A binder at this site has to satisfy a chemically mixed surface, where helices bearing leucine, valine and methionine lie beside loops that present aspartate, proline and exposed backbone. It must bury the nonpolar groups without stranding the polar ones. The target is a PqqD family protein from Actinomadura, possibly a single domain of it, and the binder is a nanobody of 120 residues. Nothing here has been assayed: all structures and all effects on binding are a model's predictions.

Target sequence: MTTKYSIARYRAEARREPFAVELDSGDTLAILPPKSASVLELDPSLSTAEVLKRLAGDSYQALVDAVGDEDASVLVAVMKDMQKHFGLGG

Starting nanobody: QVQLQESGGGLVQAGGSLRLSCAASGSTSSIFVMGWYRQAPGKQRELLASILIFGTTKYADSVKDRFTISRDNAKNTVYLQINSLKPEDTAVYYCNSRNLTNGGEDYDYWGQGTQVTVSS

The two are predicted to dock like this:
């Protein structure tokens, strides 16, 4: 007997809220969960910018604009929280 | 500025094991990747293993069955467990960190290395 699993069920169970960053303007930048293909491409050989692009997707430029003048540790902390929020890796 | 201090090297019999440690200090909040390399005399330095701050790892094919990289986030320390050692593993082992600079680029820092010598 072959057990059959539904992608639709896994999609519904895995749904994550956008990662919301409050900007200095008071507006909210909402970053959607990255697609599976982008996550599968994550690799320690990638540059930080390449990893950020895969995590932030279409929101990449907006995030860079929001934190680009901050110390690099701010961006690394945001990326770490973003990865944790989306439940990606360890 | 990041400073990396390797430890745990030494002389070991073939078939033995060692656990290398690399403690990072200084600007550790901007570390994005840590890794281990080795260089034998007269050879080019080779990447053995690396780990993203997220925990994702990558290994060179030559060592993936015998070496394990891990990280202790609380101590800013990365480890390399090296098992089933062979004389061919004799080399200086270097820790590396890749940091994000304030200019938005990656920058590599290197430790001084720790000698691993495997006797037959």
């Amino acid at each position: 007997m072959t057990t059959k699993y539904s992608i639709a069920r896994y999609r519904a169970e895995a749904r994550r809220e956008p990662f919301a960053v409050e900007l200095d303007s008071g507006d909210t930048l909402a970053i959607l969960p990255p697609k599976s293909a982008s996550v599968l491409e994550l690799d320690p050989s990638l540059s930080t910018a390449e990893v950020l692009k895969r995590l932030a997707g279409d929101s990449y430029q907006a995030l860079v604009d929001a934190v680009g003048d901050e110390d690099a540790s701010v961006l690394v902390a945001v990326m770490k929280d973003m990865q944790k929020h989306f439940g990606l890796g360890g | 500025q990041v400073q990396l201090q390797e430890s745990g090297g030494g002389l070991v019999q073939a078939g033995g094991s060692l656990r290398l440690s690399c403690a990072a200090s200084g600007s550790t909040s901007s570390i994005f990747v840590m890794g281990w390399y080795r260089q034998a005399p007269g050879k080019q330095r080779e990447l053995l293993a690396s780990i993203l701050i997220f925990g994702t790892t990558k290994y060179a094919d030559s060592v993936k069955d015998r070496f394990t990289i891990s990280r202790d986030n609380a101590k800013n320390t990365v480890y390399l467990q090296i098992n089933s050692l062979k004389p061919e593993d004799t080399a200086v082992y270097y820790c590396n960190s890749r940091n994000l600079t304030n200019g938005g680029e990656d920058y590599d820092y290197w430790g001084q290395g720790t000698q691993v010598t495997v006797s037959s």

Residues are numbered sequentially along each chain, not by an antibody scheme. All mutations are in the nanobody. Each mutant is built on the best design so far and compared with it, and its mutations are carried forward only if it is predicted to improve binding.

Combining L52I and F54L, both in CDR2, is predicted to impair binding. Beforehand, L52 rests against target loop residues D43 and P44. F54 lies among target V51, L55, M79, K80 and Q83, and its backbone hydrogen-bonds to that of target G90. The mutant cannot be placed reliably, so its contacts are unknown. Both positions stay hydrophobic, which suggests that shape or size matters at one or both.

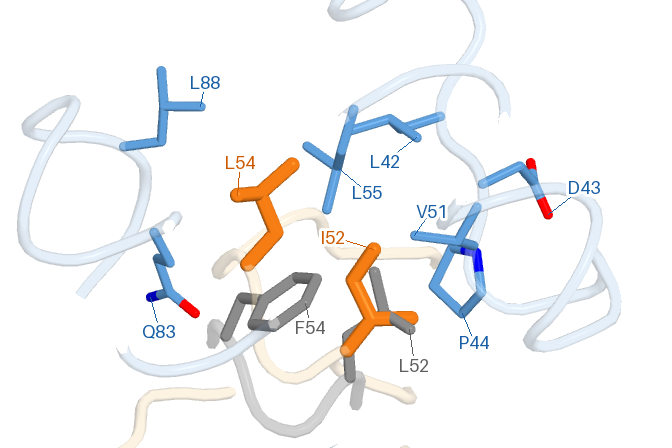
L52I and F54L near target D43, P44, V51, L55 and Q83, with old side chains in gray, new ones in orange and target residues in blue. Throughout, dashed lines are the polar contacts of just the one model drawn; the text counts only contacts that most of the models share.

L52K alone is predicted to impair binding severely. A lysine might seem a natural partner for target D43, but the nanobody's K58 already forms a salt bridge there. No dependable complex emerges, and a plausible reading is that a flexible, charged chain is a poor substitute for leucine against the ring of target P44.

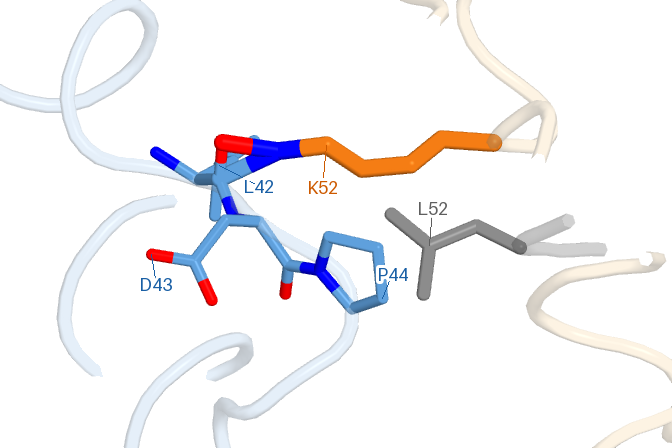
L52K beside target L42, D43 and P44.

The mutant carrying L52I and D106S is predicted to impair binding greatly. In CDR3, D106 hydrogen-bonds to target T48, including its backbone. Serine is shorter and uncharged and may be unable to keep these bonds, but the binding mode is unresolved and the altered leucine could equally be responsible.

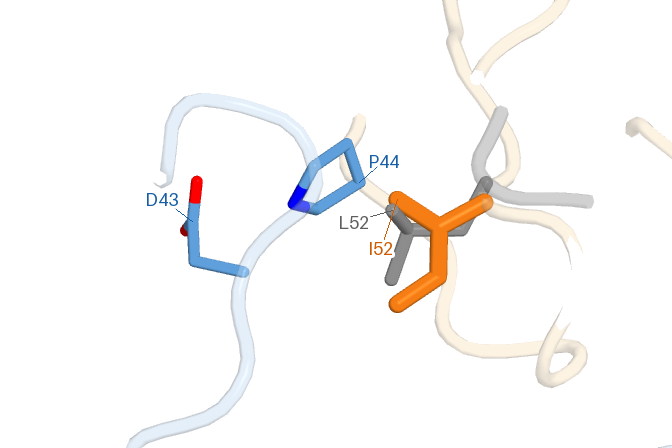
L52I next to target D43 and P44.

With F32L and D106Y, the prediction is for impaired binding. F32 in CDR1 covers target T48, V51 and M79, so both mutations affect the surroundings of T48. One shrinks a nonpolar side chain, and the other replaces a compact hydrogen-bond acceptor with a bulky ring. Without a trustworthy structure, their effects cannot be separated.

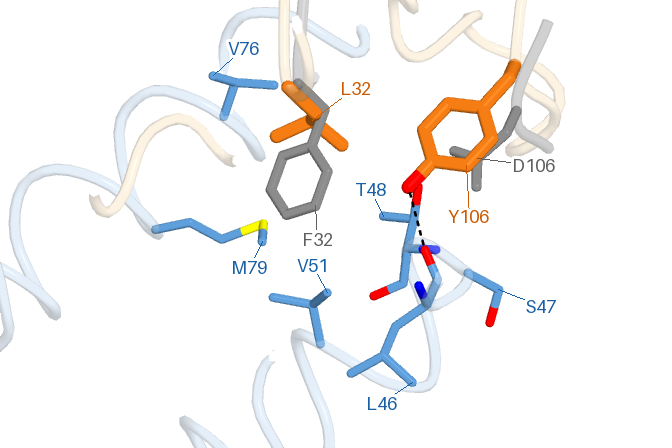
F32L and D106Y around target S47, T48, V51, V76 and M79.

T56I is predicted to improve binding. The threonine in CDR2 only grazes target L42 and P44, whereas isoleucine settles against L42. It keeps threonine's branching near the backbone but trades the hydroxyl for hydrocarbon, which probably suits a leucine neighbour better. The nanobody's F54 loses contact with target K80, yet the balance is favorable, and T56I joins the best design so far.

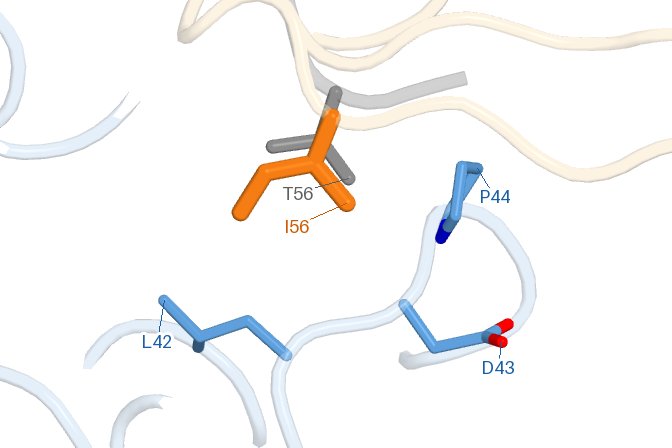
T56I alongside target L42, D43 and P44.

Together, S29E and F54Y are predicted to impair binding. Glutamate in CDR1 reaches target S73, which the serine hardly meets. Tyrosine retains the backbone bond to target G90 but gives up the phenylalanine's contacts with V51, L55, M79 and Q83. The added hydroxyl may be unwelcome in this largely nonpolar patch, although a cost from the glutamate is not excluded.

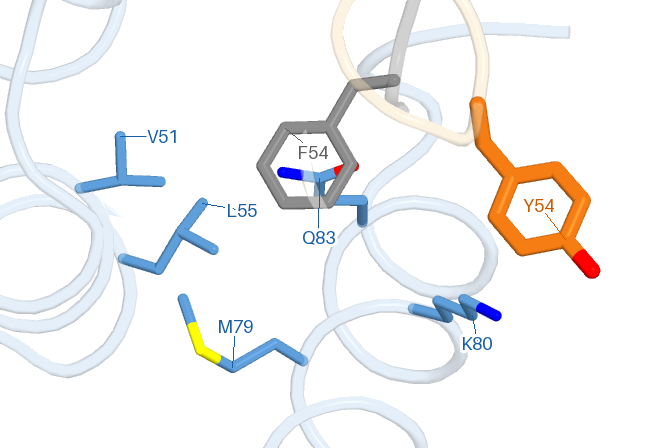
F54Y with target V51, L55, M79, K80 and Q83.

For L52P, the model predicts strongly impaired binding. It finds no convincing placement for the mutant. Proline lacks leucine's reach toward target D43 and P44, and it also constrains the backbone, so it may distort CDR2 as well as remove a contact.

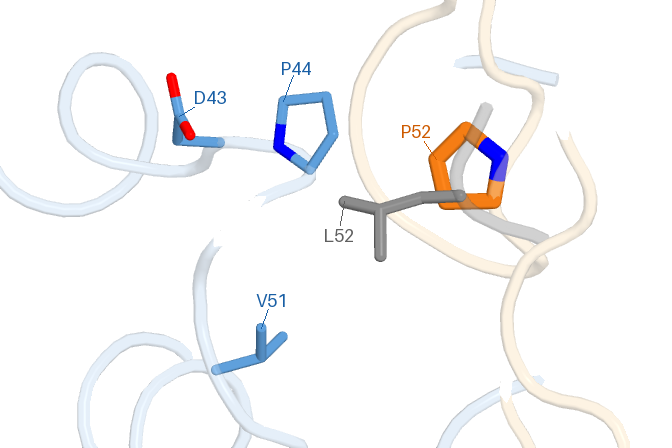
L52P near target D43, P44 and V51.

S30R paired with I51L is predicted to impair binding. Arginine in CDR1 replaces a marginal contact with a salt bridge to target D71 and also lies against A72 and S73. Nanobody position 51 remains at the fringe of target P44, while the adjacent L52 loses touch with target D43. The contacts do not readily explain the result, but they show that a new salt bridge does not guarantee a predicted gain.

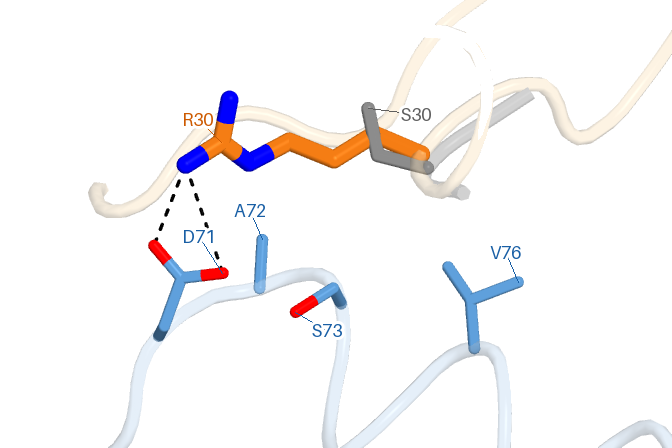
S30R with target D71, A72, S73 and V76.

Introducing F32L and L52E is predicted to impair binding. L32 keeps target T48 but exchanges V51 and M79 for V76, and the nanobody's I53 now meets M79. E52 stays on target P44 and loses D43. A carboxylate is probably ill suited to a proline ring with an aspartate next door, though the change at position 32 may contribute.

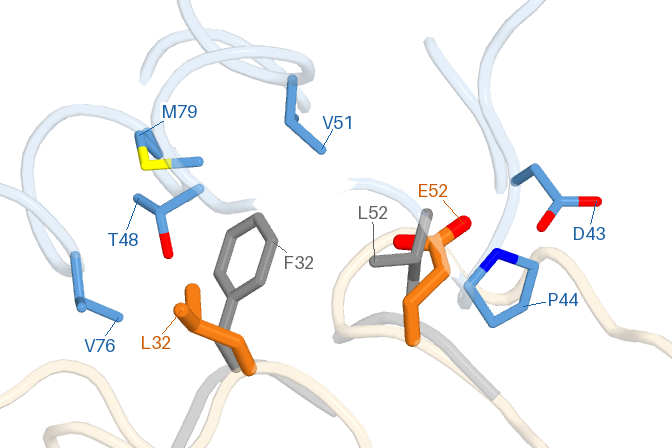
F32L and L52E among target D43, P44, T48, V51, V76 and M79.

L52K with R98H is predicted to impair binding by a wide margin. R98 in CDR3 hydrogen-bonds to the target backbone at P44 and L46, a reach that the shorter histidine may lack. The mutant has no well-defined position on the target. Because L52K alone already carries a large predicted penalty, this says little about position 98.

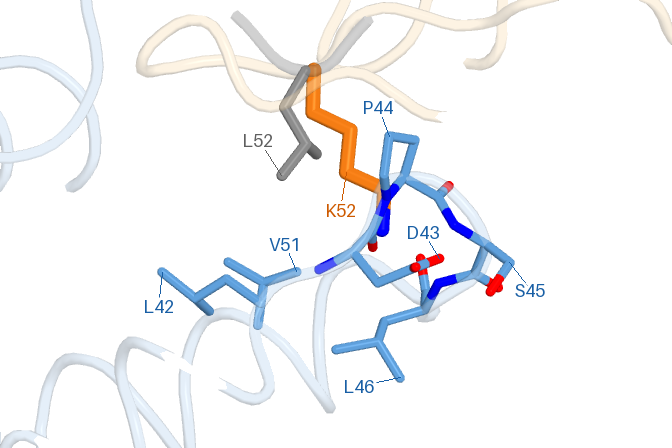
L52K, with the mutant laid onto the earlier design's pose, near target L42, D43, P44, S45 and L46.

The CDR3 mutations T101F and N102R are predicted to impair binding. Phenylalanine, like the threonine before it, merely brushes target A72. Arginine loses the asparagine's hydrogen bond to the A72 backbone and makes only a glancing contact with target D71, and the nanobody's D106 loses its bond to the backbone of target T48. The larger residues appear to unsettle the loop's polar attachments while adding little.

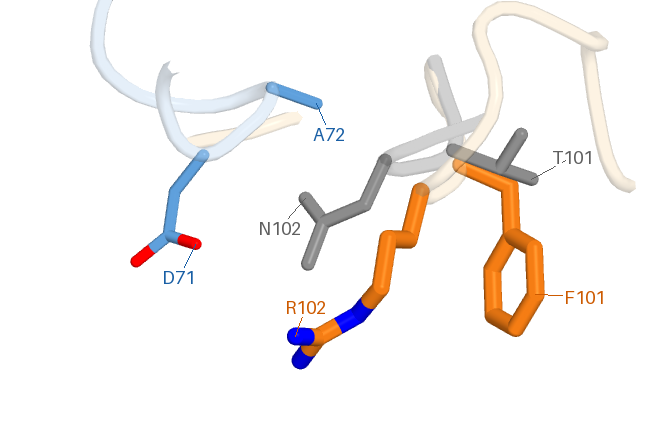
T101F and N102R beside target D71 and A72.

When S30M and S50W are combined, binding is predicted to be heavily impaired. S30 sits at the edge of the interface near target S73 and V76, whereas S50 in CDR2 is already against target P44. Crowding by tryptophan is a reasonable suspicion, but no reliable complex is available to confirm it or to clear the methionine.

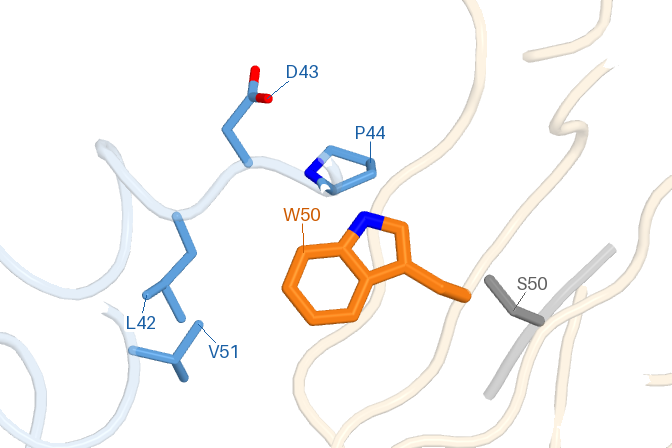
S50W near target L42, D43, P44 and V51.

I51V is predicted to leave binding essentially unchanged. Either side chain makes only slight contact with target P44, so removing one carbon plausibly matters little to the interface. The best design so far keeps its isoleucine.

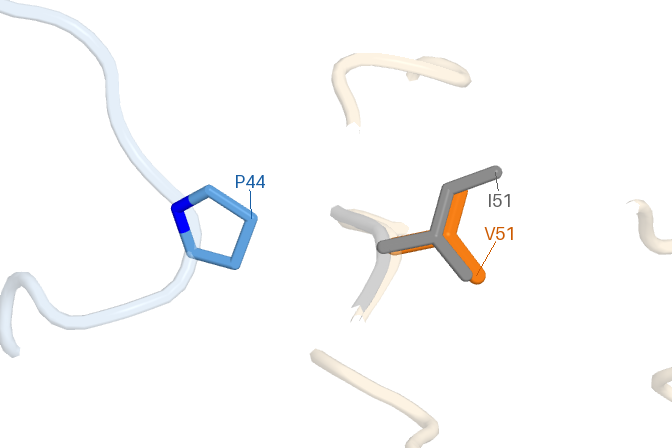
I51V next to target P44.

I51F together with N102Q is predicted to impair binding sharply. The mutant's placement is uncertain. A ring at nanobody position 51, which scarcely faces the target, could disturb the support of CDR2. Glutamine preserves the amide of N102 but extends it by one carbon, which could misalign the bond to the backbone of target A72.

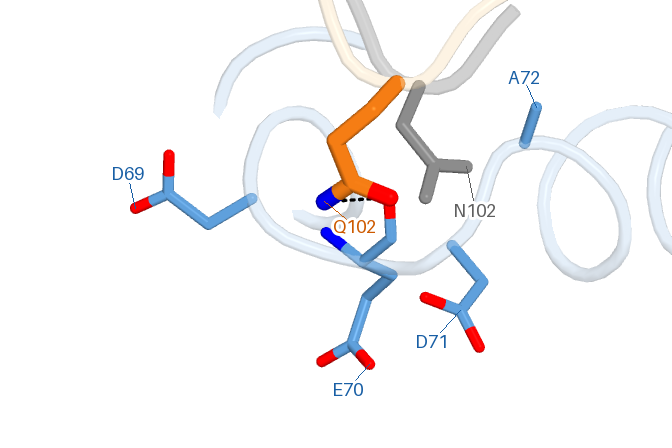
N102Q near target D69, E70, D71 and A72.

The pair F32I and L100I is predicted to improve binding. I32 keeps target T48 and moves from V51 and M79 to V76. In CDR3, L100 spans target T48, A72, L75 and V76, while I100 retains only T48. Elsewhere, the nanobody's V33 gains target P44 and I56 gains target G89, while L52 loses its close contacts with target D43 and P44. The interface seems to reseat rather than grow, and the contacts do not account for the gain or assign it to either mutation. Both enter the best design so far.

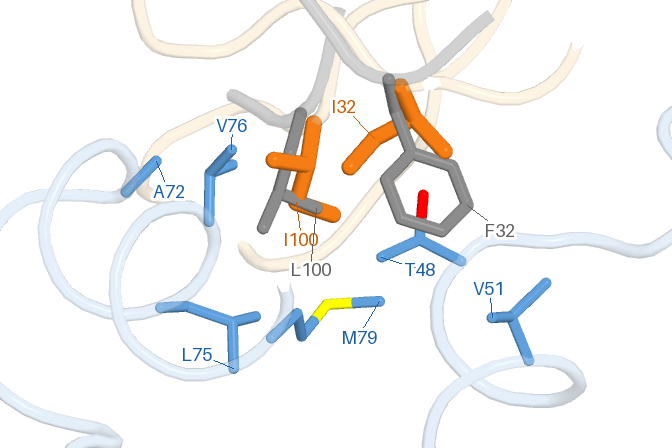
F32I and L100I among target T48, V51, A72, L75, V76 and M79.

Adding S30T and I51V is predicted to improve binding. Threonine nestles against target A72 and S73, where serine only skims A72 and V76. The nanobody's V51 remains peripheral to target P44, and I56 lets go of target G89. Since I51V alone makes no predicted difference in the earlier background, the threonine's extra methyl group is the likelier cause, although S30T is not tested alone. Both mutations are carried forward.

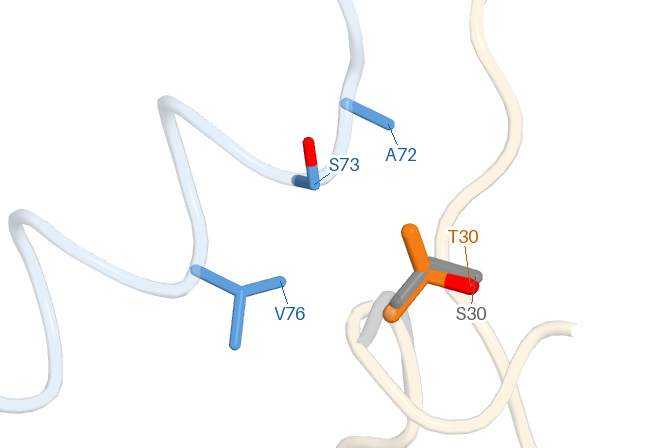
S30T with target A72, S73 and V76.

A mutant with L52K and I56L is predicted to impair binding markedly. In the best design so far, L52 is again in contact with target P44, and I56 lies against target L42. The model cannot settle on an arrangement for the mutant. Lysine could account for this by itself, so the suitability of leucine at position 56 remains open.

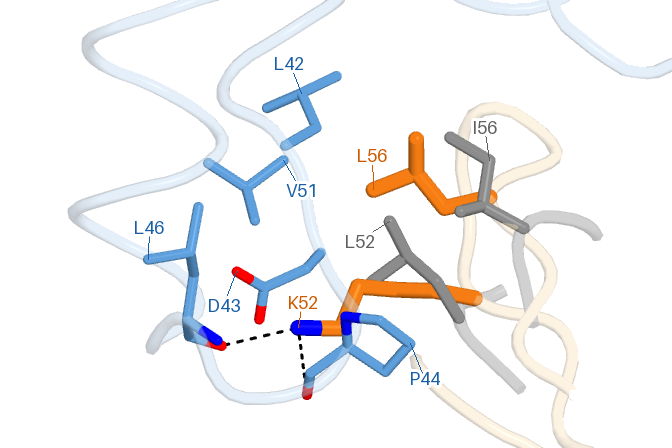
L52K and I56L near target L42, D43, P44, L46 and V51.

S50R combined with F54E is predicted to impair binding substantially. Arginine still touches target P44, and the nanobody's L52 gains target V51. Glutamate keeps the backbone bond to target G90 and lies against Q83 and K84, but abandons V51, L55 and M79. Losing the ring's cover of these hydrophobic target residues is a likely cost, possibly compounded by the bulk and charge at position 50.

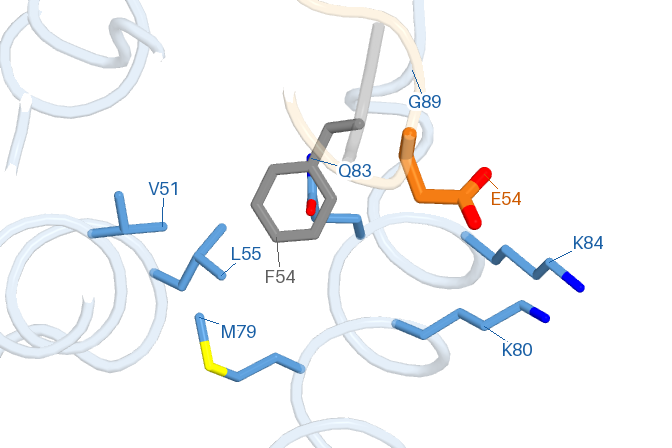
F54E with target V51, L55, M79, K80, Q83 and K84.

The best design overall carries S30T, F32I, I51V, T56I and L100I. It is predicted to bind far better than the starting nanobody, and its interface is modelled with moderate confidence.

Final nanobody: QVQLQESGGGLVQAGGSLRLSCAASGSTSTIIVMGWYRQAPGKQRELLASVLIFGITKYADSVKDRFTISRDNAKNTVYLQINSLKPEDTAVYYCNSRNITNGGEDYDYWGQGTQVTVSS

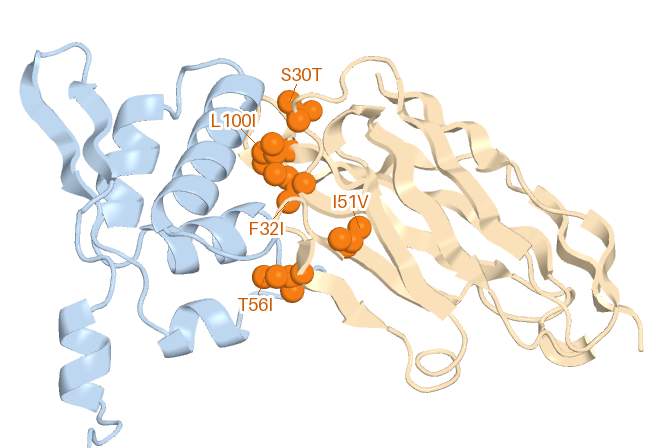
The final complex, with the target in pale blue, the nanobody in pale orange and side chains that differ from the start as orange spheres.

For this target, the predictions favor closely fitted nonpolar side chains held among specific polar contacts. In CDR2, they favor F54 against target V51, L55, M79 and Q83, leucine at 52 and a small residue at 50 beside target P44, and isoleucine at 56 against target L42. In CDR1 and CDR3, they favor compact branched residues: T30 at target A72 and S73, I32 at target T48, V76 and M79, and I100 at target T48. The nanobody's polar anchors stay as they began, with K58 paired to target D43, R98 bonded to the target backbone at P44 and L46, N102 to the backbone of target A72 and now also to D71, and D106 to target T48.

The predictions argue most directly against lysine or proline at nanobody position 52. Less certainly, because the evidence comes from paired mutations, they disfavor isoleucine or glutamate there, leucine, tyrosine or glutamate at 54, bulky residues at 50, and replacement of N102 or D106. Although the target offers exposed aspartates, no mutant that introduces a charged side chain is predicted to improve binding.